The target was Altered inheritance of mitochondria protein 41, mitochondrial, from Saccharomyces cerevisiae.

Target sequence: MLSAIKNKEIALKGKSADEYSLYDMYSKLISQRKDSINEFLANKRDDLVAKEQGEMDIIKKYMDQLPVSSELDIDQNVKKLLDALKTKAGEKKVQIKEIMGEIDWKSLPTEWKTSPTAIKNSIVKQFKEIFK

Starting antibody Fv, with heavy and light chains each numbered sequentially: VH: QVQLVQSGAEVKKPGASVKVSCKASGYTFTDYYMHWVRQAPGQGLEWMGYIDPDSGDTKYHQNFKDRVTMTRDTSISTAYMELSRLRSDDTAVYYCARDLVPFTPGDFFDYWGQGTTVTVSS VL: DIVMSQSPSSLSASVGDRVTITCKSSQSIYDGDAKTFLLAWYQQKPGKSPKLLIYWNDFLDSGVPDRFSGSGSGTDFTLTISSLQPEDFATYYCQQSYDGYTFGQGTKLEIK

In silico complex, binder last:
């Protein structure tokens, strides 16, 4: 597992990848490990859960070295943005697709030190609670 | 008022190439990824690839990687899909479709072109 | 590729009926960062392009009547039409975007 992660880092460095592309790649690898953990838990394979958790922890350490904001910081920024958009909308019903079209995708990823994908995911997970 | 208008039907012989255009209006063309999806007669939908109209970067499904080229002309808000070395099983309706979230692929297609029928026969 | 299996492949129903169409993914399509399933439903009428109905499992697209709804958990997903209307006779496709972009084979809904 560590060798596969290192091989992917080497391949990306040879292709002029930016920090946000690396962040997205690590995020996908973490999601795959979470899915495996859920499967191994359902099959009572605690040994395989521990292995996947260990690999996930290593991936998180690589992500933490990137000069990008934490998930918590991104979620806080998105929450403030969505609260403001809800206030602007008043009683008008708003669809999430409309929110996605109103985001300043040119500037906010750089300003928030994150990827467009991270902003999108944070909006999707928070939308229903904020706009209920 | 988002609209994707595709070029007209094409009839081609095996071994030829076809280039389909998709002109966008009603939104900022460079803000949204453009996908190409085809549908053979009486069949389901098959994703072919996408282009980021801002950068020109592309990603192709492995089945088409050797034969497809996706390009765009930002001055006229138009995307293009070229498929080479046509075979009879490339007979299909070819659609352009917009990704629903700006500046990122990986989602769903909220607006579609009207489709371009490509018929490949000897 | 992730395989999306729809059932049934066709069905006949009457105006006013409640209709369910199912879609099963060959693996998980849950995005833990978005806290949702990366699944959409499209409607396609003969000679027309597909029309997005539902995205991220249960978000209704604008202009789509609220008789349409999506649900699902695990690898099993359902499109429901609560009271079928004459304009709903079409072929319906599910689609995943978790890894690549793959569509179900379609479900043809016909008038009885």
């Amino acid at each position: 597992m560590l060798s596969a992660i290192k091989n992917k880092e080497i391949a990306l460095k040879g292709k002029s990848a930016d920090e946000y592309s690396l962040y997205d790649m690590y995020s996908k690898l973490i999601s795959q490990r979470k899915d495996s953990i859920n499967e191994f838990l359902a099959n009572k394979r605690d040994d395989l859960v521990a292995k996947e958790q260990g690999e996930m922890d290593i991936i998180k350490k690589y992500m933490d070295q990137l000069p990008v904001s934490s998930e918590l910081d991104i979620d806080q920024n998105v929450k403030k943005l969505l609260d403001a958009l809800k206030t602007k909308a008043g009683e008008k019903k708003v669809q999430i697709k409309e929110i996605m079209g109103e985001i300043d995708w040119k500037s906010l990823p750089t300003e928030w030190k994150t990827s467009p994908t991270a902003i999108k995911n944070s909006i999707v997970k928070q939308f229903k609670e904020i706009f209920k | 008022q988002v609209q994707l208008v595709q070029s007209g039907a094409e009839v081609k012989k095996p071994g030829a190439s076809v280039k389909v255009s998709c002109k966008a209006s009603g939104y900022t063309f460079t803000d949204y990824y453009m996908h190409w999806v085809r549908q053979a007669p009486g069949q389901g939908l098959e994703w072919m690839g996408y282009i980021d109209p801002d950068s020109g970067d592309t990603k192709y499904h492995q089945n088409f990687k050797d034969r497809v080229t996706m390009t765009r002309d930002t001055s006229i808000s138009t995307a293009y899909m070229e498929l080479s070395r046509l075979r009879s099983d490339d007979t299909a309706v070819y659609y352009c479709a917009r990704d629903l979230v700006p500046f990122t692929p990986g989602d769903f297609f909220d607006y579609w072109g009207q489709g371009t029928t490509v018929t490949v026969s000897s | 590729d992730i395989v999306m299996s729809q059932s049934p492949s066709s069905l006949s129903a009457s105006v006013g009926d409640r209709v369910t169409i199912t879609c099963k993914s060959s693996q998980s399509i849950y995005d833990g960062d978005a806290k949702t399933f990366l699944l959409a439903w499209y409607q396609q009428k003969p000679g027309k392009s597909p029309k997005l109905l539902i995205y991220w499992n249960d978000f209704l697209d604008s202009g789509v009547p609220d008789r349409f709804s999506g649900s699902g958990s695990g690898t099993d997903f359902t499109l429901t039409i609560s009271s079928l209307q004459p304009e709903d006779f079409a072929t319906y496709y599910c689609q995943q975007s978790y890894d690549g972009y793959t569509f179900g084979q379609g479900t043809k809904l016909e008038i009885k």

All structures and binding effects described here were predicted, not measured.

The first mutant combined heavy F103A in CDR-H3 with light D33N and A34S in CDR-L1. Heavy F103 had touched target W105 and K106, light D33 had met target N121 near the like-charged E71, and light A34 had contacted target N121, V124 and K125. In the run, these replacements appeared to boost predicted binding, and the mutant became the running best. Heavy A103 kept target W105, light S34 kept its neighbours, and light N33 hydrogen-bonded to the target S27 backbone. That bond and reduced charge repulsion may have helped, though no replacement was tested alone.

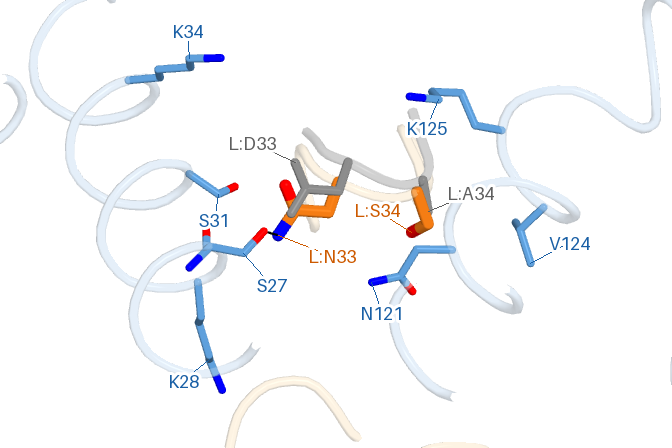
Light D33N and A34S near target S27, N121, V124 and K125, with old side chains gray, new ones orange and target residues blue. Dashes in these pictures mark polar contacts in a single prediction; the text goes by what most predictions agree on, which may be fewer bonds.

Heavy D54W and P102Y came next, with light T36M. The old residues had respectively grazed target K106, rested on M100 and W105, and touched V124. Basically, the set pushed predicted binding far downward. Heavy W54 found no stable partner and light M36 kept target V124, while heavy Y102 and V101 both lost target M100. Exchanging rigid proline for tyrosine may have distorted CDR-H3.

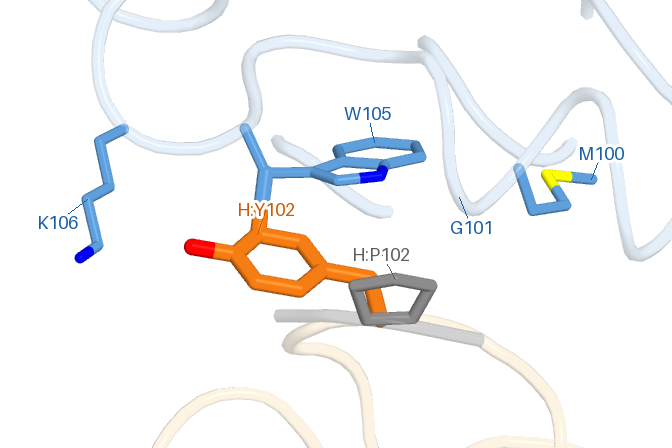
Heavy P102Y beside target M100 and W105.

Heavy A103V was joined by light D31L and S34T. The alanine had touched target W105, the aspartate had brushed S31 and N121, and the serine had met N121, V124 and K125. Engineered into the running best, the replacements preserved modelled binding and were not kept. Heavy V103 added target P116, perhaps offset by lost CDR-L1 hydrogen bonds to target S27 and K125.

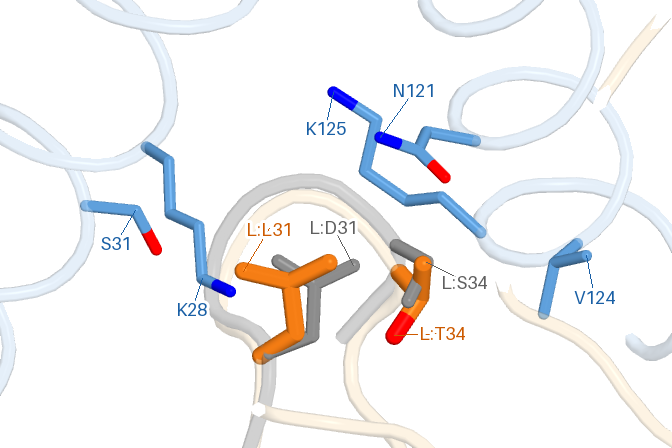
Light S34T and D31L near target S31, N121 and V124.

Heavy P102H, T104Q and D110Q all fell in CDR-H3. The proline had lain against target M100 and W105, the threonine against P116, and the aspartate had salt-bridged K97. The calculation suggested that they compromised binding. Heavy H102 hydrogen-bonded to target W105 but left M100, heavy Q104 added target K120, and heavy Q110 held target K97 by a hydrogen bond alone. Losing either the nonpolar contact or the charge pair could have been responsible.

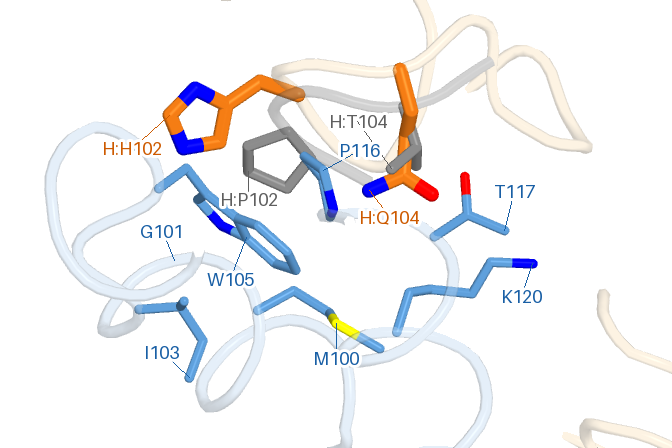
Heavy T104Q and P102H near target M100, W105, P116 and K120.

The next mutant carried heavy A103I with light K35W and W56I. The alanine had contacted target W105, the lysine K125, and the CDR-L2 tryptophan I96, M100 and V124. Overall, predicted binding hardly moved. Light I56 retained only target V124, light W35 stayed on target K125, and heavy I103 added target P116. New light-chain hydrogen bonds to target Q95 may have compensated.

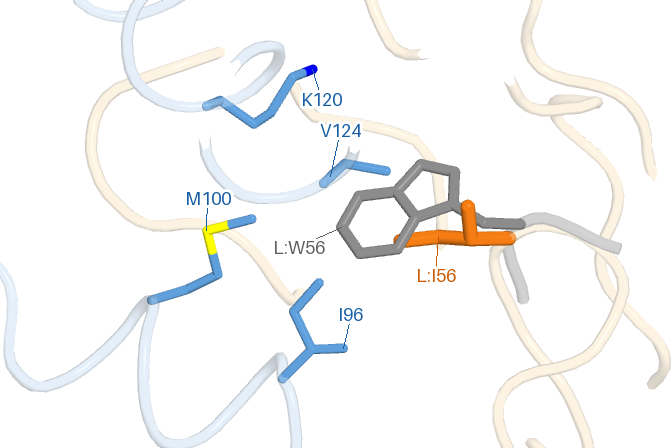
Light W56I among target I96, M100, K120 and V124.

Heavy Y32H and D107G were tried with light T36A. The CDR-H1 tyrosine had skimmed target G101, the aspartate had salt-bridged K120, and the threonine had touched V124. Built into the running best, they left computed binding about the same. Neither new heavy residue held a contact, and light A36 only grazed target V124. The salt bridge therefore seemed dispensable.

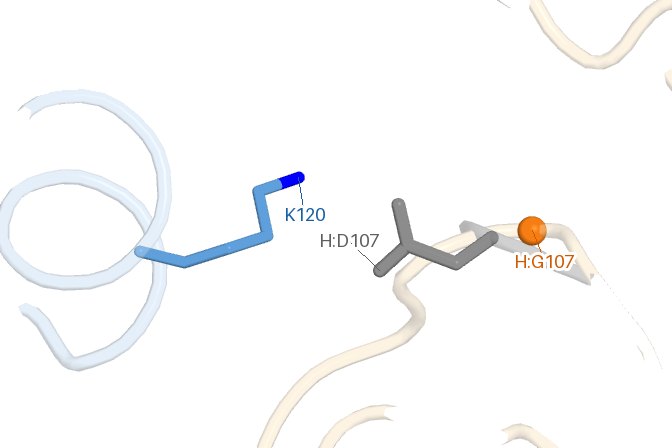
Heavy D107G beside target K120.

Light K35E, T36A and D61E replaced residues that had respectively touched target K125, touched V124 and salt-bridged K97. Per the prediction, the combination appeared neutral. Light E35 stayed against target K125, light A36 had little reach to target V124, and light E61 kept the bridge, suggesting that either acid suited that CDR-L2 position.

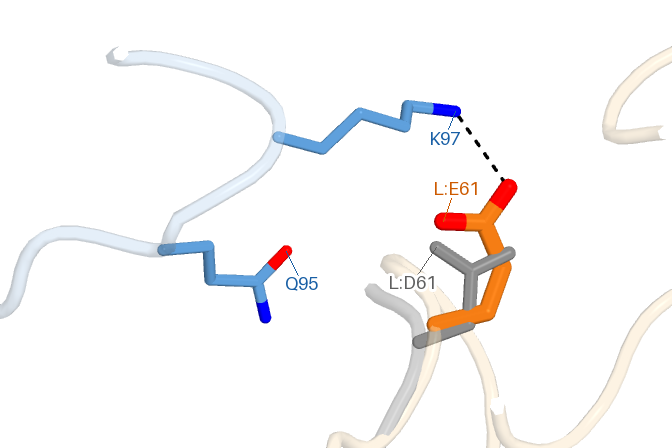
Light D61E near target Q95 and K97.

Heavy V101Y accompanied light S28N and L60I. The valine had nestled among target M100, W105 and K120, the serine had no lasting contact, and the leucine had brushed target Q95. In short, they nudged predicted binding slightly downward. The light positions remained peripheral, but heavy Y101 lost target W105 and heavy P102 lost target M100. The larger ring probably fitted this patch less well.

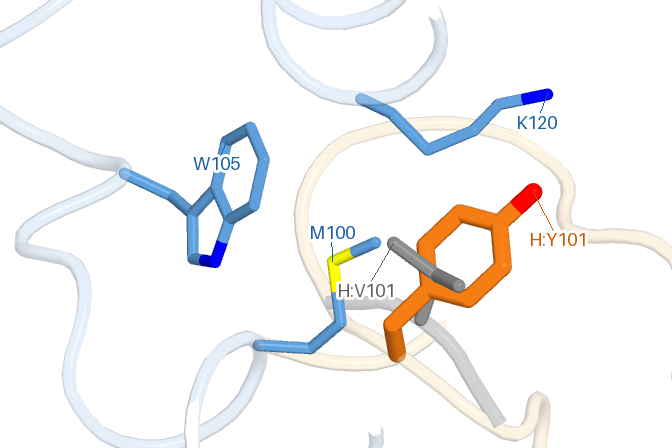
Heavy V101Y among target M100, W105 and K120.

Heavy A103G was combined with light G32Y and N33D. The alanine had touched target W105, the glycine backbone had bonded to S31, and the asparagine had met S27 and N121. Introduced into the running best, the replacements maintained expected binding and were set aside. Light Y32 spread over target S31, K34 and D35 and hydrogen-bonded to N38. However, light D33 lost target S27 and heavy G103 scarcely reached target W105, so gains and losses may have cancelled.

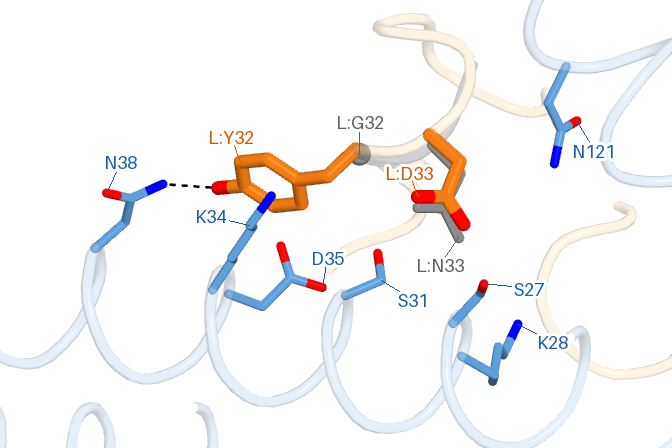
Light N33D and G32Y near target S27, S31, K34, D35 and N38.

Heavy T104W and D107E followed, with light L60Q. The old residues had respectively touched target P116, salt-bridged K120 and grazed Q95. The modelled effect appeared neutral. Heavy W104 lay on target T117, heavy E107 kept the bridge, and light Q60 stayed marginal. Heavy V101 lost target M100 and W105, so the added bulk seemed only to redistribute contacts.

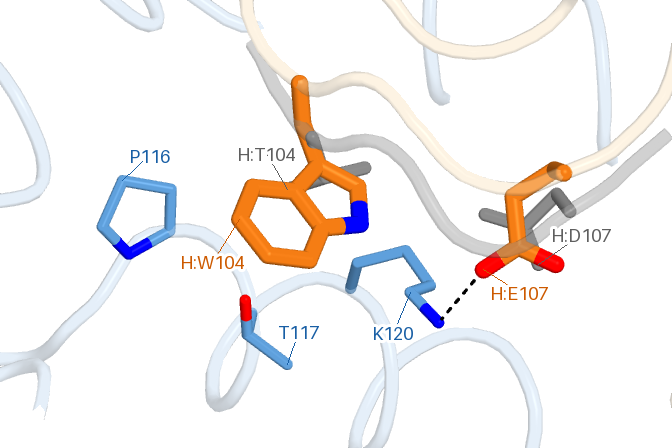
Heavy T104W and D107E near target P116, T117 and K120.

Heavy T104S and D107Q came with the reversion light S34A. The threonine had rested on target P116, the aspartate had paired with K120, and the serine had contacted N121, V124 and K125. On balance, they pushed predicted binding slightly upward, and this mutant became the running best. Heavy S104 only brushed the target, heavy Q107 met target K120 without a salt bridge, and light A34 lacked the backbone bond to target K125. These thinner contacts did not explain the gain.

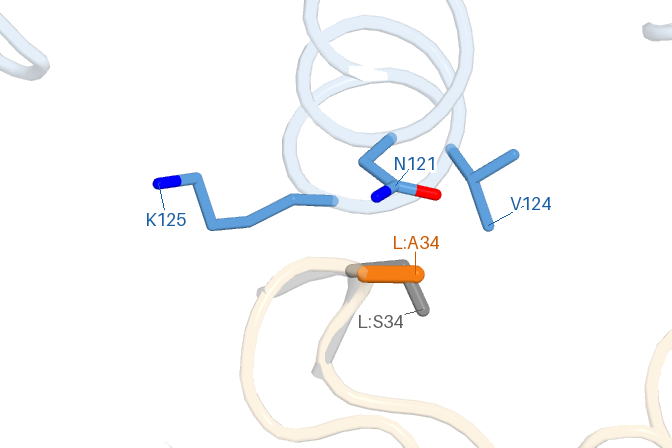
Light S34A beside target N121, V124 and K125.

Heavy Q107Y was then tried with light G32L and K35W. The glutamine had touched target K120, the glycine backbone had bonded to S31, and the lysine had lain against K125. Engineered into the running best, they loosened predicted binding. Both aromatics kept their partners, but light L32 traded target S31 for K34, and light N33 left target S27. A displaced CDR-L1 was a plausible cause.

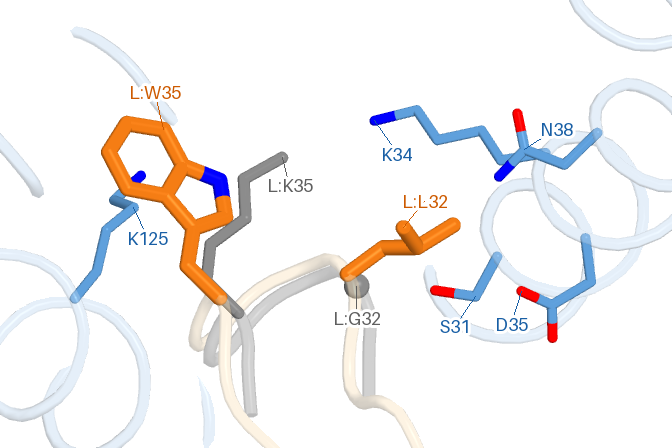
Light G32L and K35W near target S31, K34 and K125.

Light D58W, L60T and S62L all lay in CDR-L2. The aspartate had salt-bridged target K128, while the leucine had grazed target Q95 and the serine had hydrogen-bonded to it. The run predicted little change in binding. Light W58 leaned on target K128, light T60 stayed peripheral, and light L62 covered target Q95, K97 and E98. New packing may have balanced the lost polar interactions.

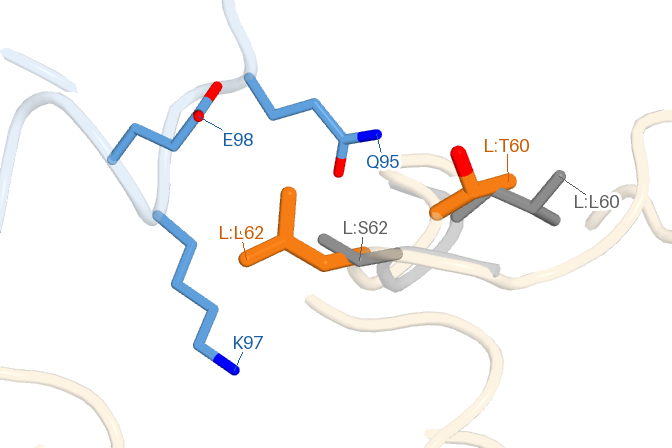
Light S62L and L60T near target Q95, K97 and E98.

Another mutant carried light Y55W, F59E and Y98T. The framework tyrosine had touched target I96 and bonded to the K97 backbone, the phenylalanine had covered I96, F127 and K128, and the CDR-L3 tyrosine had bonded to K28 and Q32. Basically, the replacements drove computed binding sharply downward. The antibody shifted on the target. Light W55 met target Q95 and I96 without the hydrogen bond, light E59 only salt-bridged target K128, and light T98 had no stable partner. The original aromatics had probably helped seat the antibody, though their individual roles were unresolved.

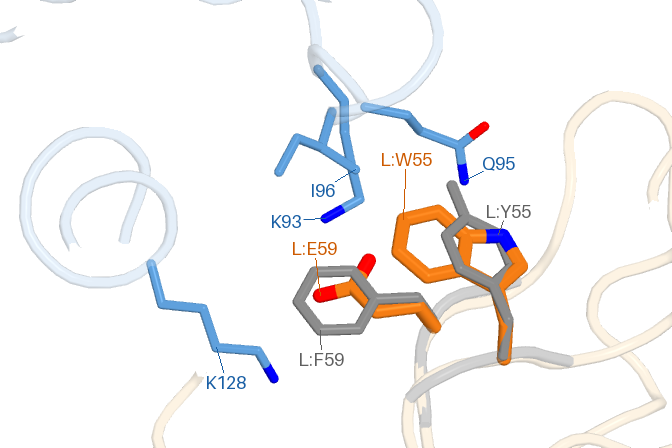
Light F59E and Y55W near target Q95, I96 and K128, with the old binder overlaid on the new pose.

Heavy S104V was combined with light G32Y and A34S. The serine had skimmed target P116 and T117, the glycine had bonded to S31, and the alanine had touched N121 and V124. Placed in the running best, the replacements tightened predicted binding and were kept. Heavy V104 settled against target P116, T117 and K120, and heavy V101 regained target M100 and W105. Light Y32 again covered target S31, K34 and D35 and bonded to N38, while light S34 kept its neighbours. Fuller packing in both loops probably contributed, this time with light N33 and heavy A103 retained.

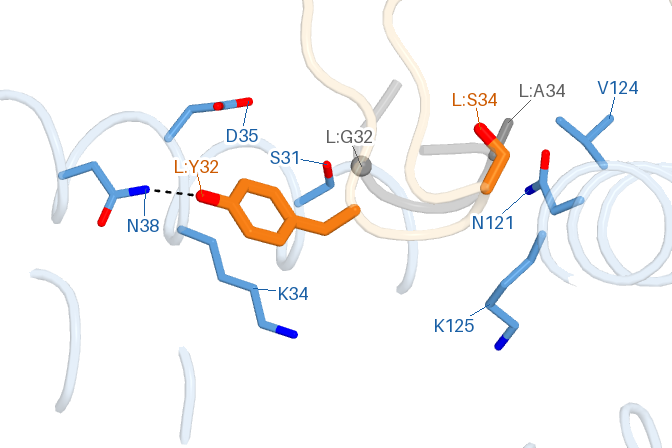
Light G32Y and A34S near target S31, K34, D35, N38, N121 and V124.

That mutant was the overall best, with a confidently modelled interface and far better predicted binding than the start. It carried heavy F103A, T104V and D107Q, and light G32Y, D33N and A34S.

Final sequence: VH: QVQLVQSGAEVKKPGASVKVSCKASGYTFTDYYMHWVRQAPGQGLEWMGYIDPDSGDTKYHQNFKDRVTMTRDTSISTAYMELSRLRSDDTAVYYCARDLVPAVPGQFFDYWGQGTTVTVSS VL: DIVMSQSPSSLSASVGDRVTITCKSSQSIYDYNSKTFLLAWYQQKPGKSPKLLIYWNDFLDSGVPDRFSGSGSGTDFTLTISSLQPEDFATYYCQQSYDGYTFGQGTKLEIK

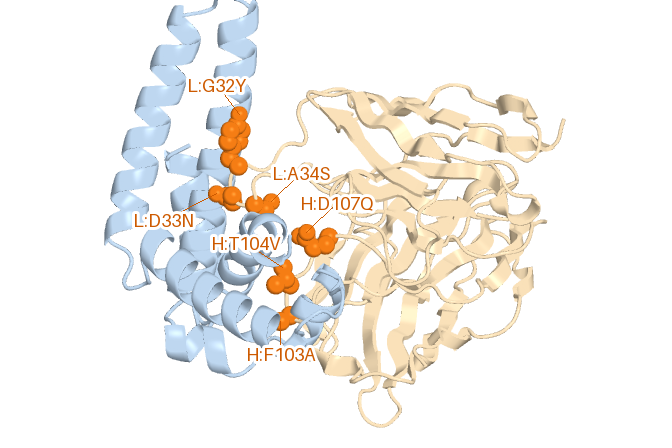
The whole final complex, with the target pale blue, the binder pale orange and side chains differing from the start as orange spheres.

Although every mutant mixed several replacements, the predictions favored compact nonpolar residues in CDR-H3: heavy V101 and P102 on target M100 and W105, and heavy V104 on target P116, T117 and K120. Heavy 103 accepted glycine and several aliphatic residues, and heavy 107 needed no charge. In CDR-L1 they favored light Y32 along the target helix from S31 to N38, together with uncharged light N33 bonding to target S27. The best models also kept acids at heavy 110 and light 61 for target K97, aromatic light Y55 and F59 around target I96, and light Y98 by target D35. The predictions argued against combinations that put bulky rings at heavy 101 or 102, neutralized heavy D110, placed leucine at light 32, or replaced light Y55, F59 and Y98 together.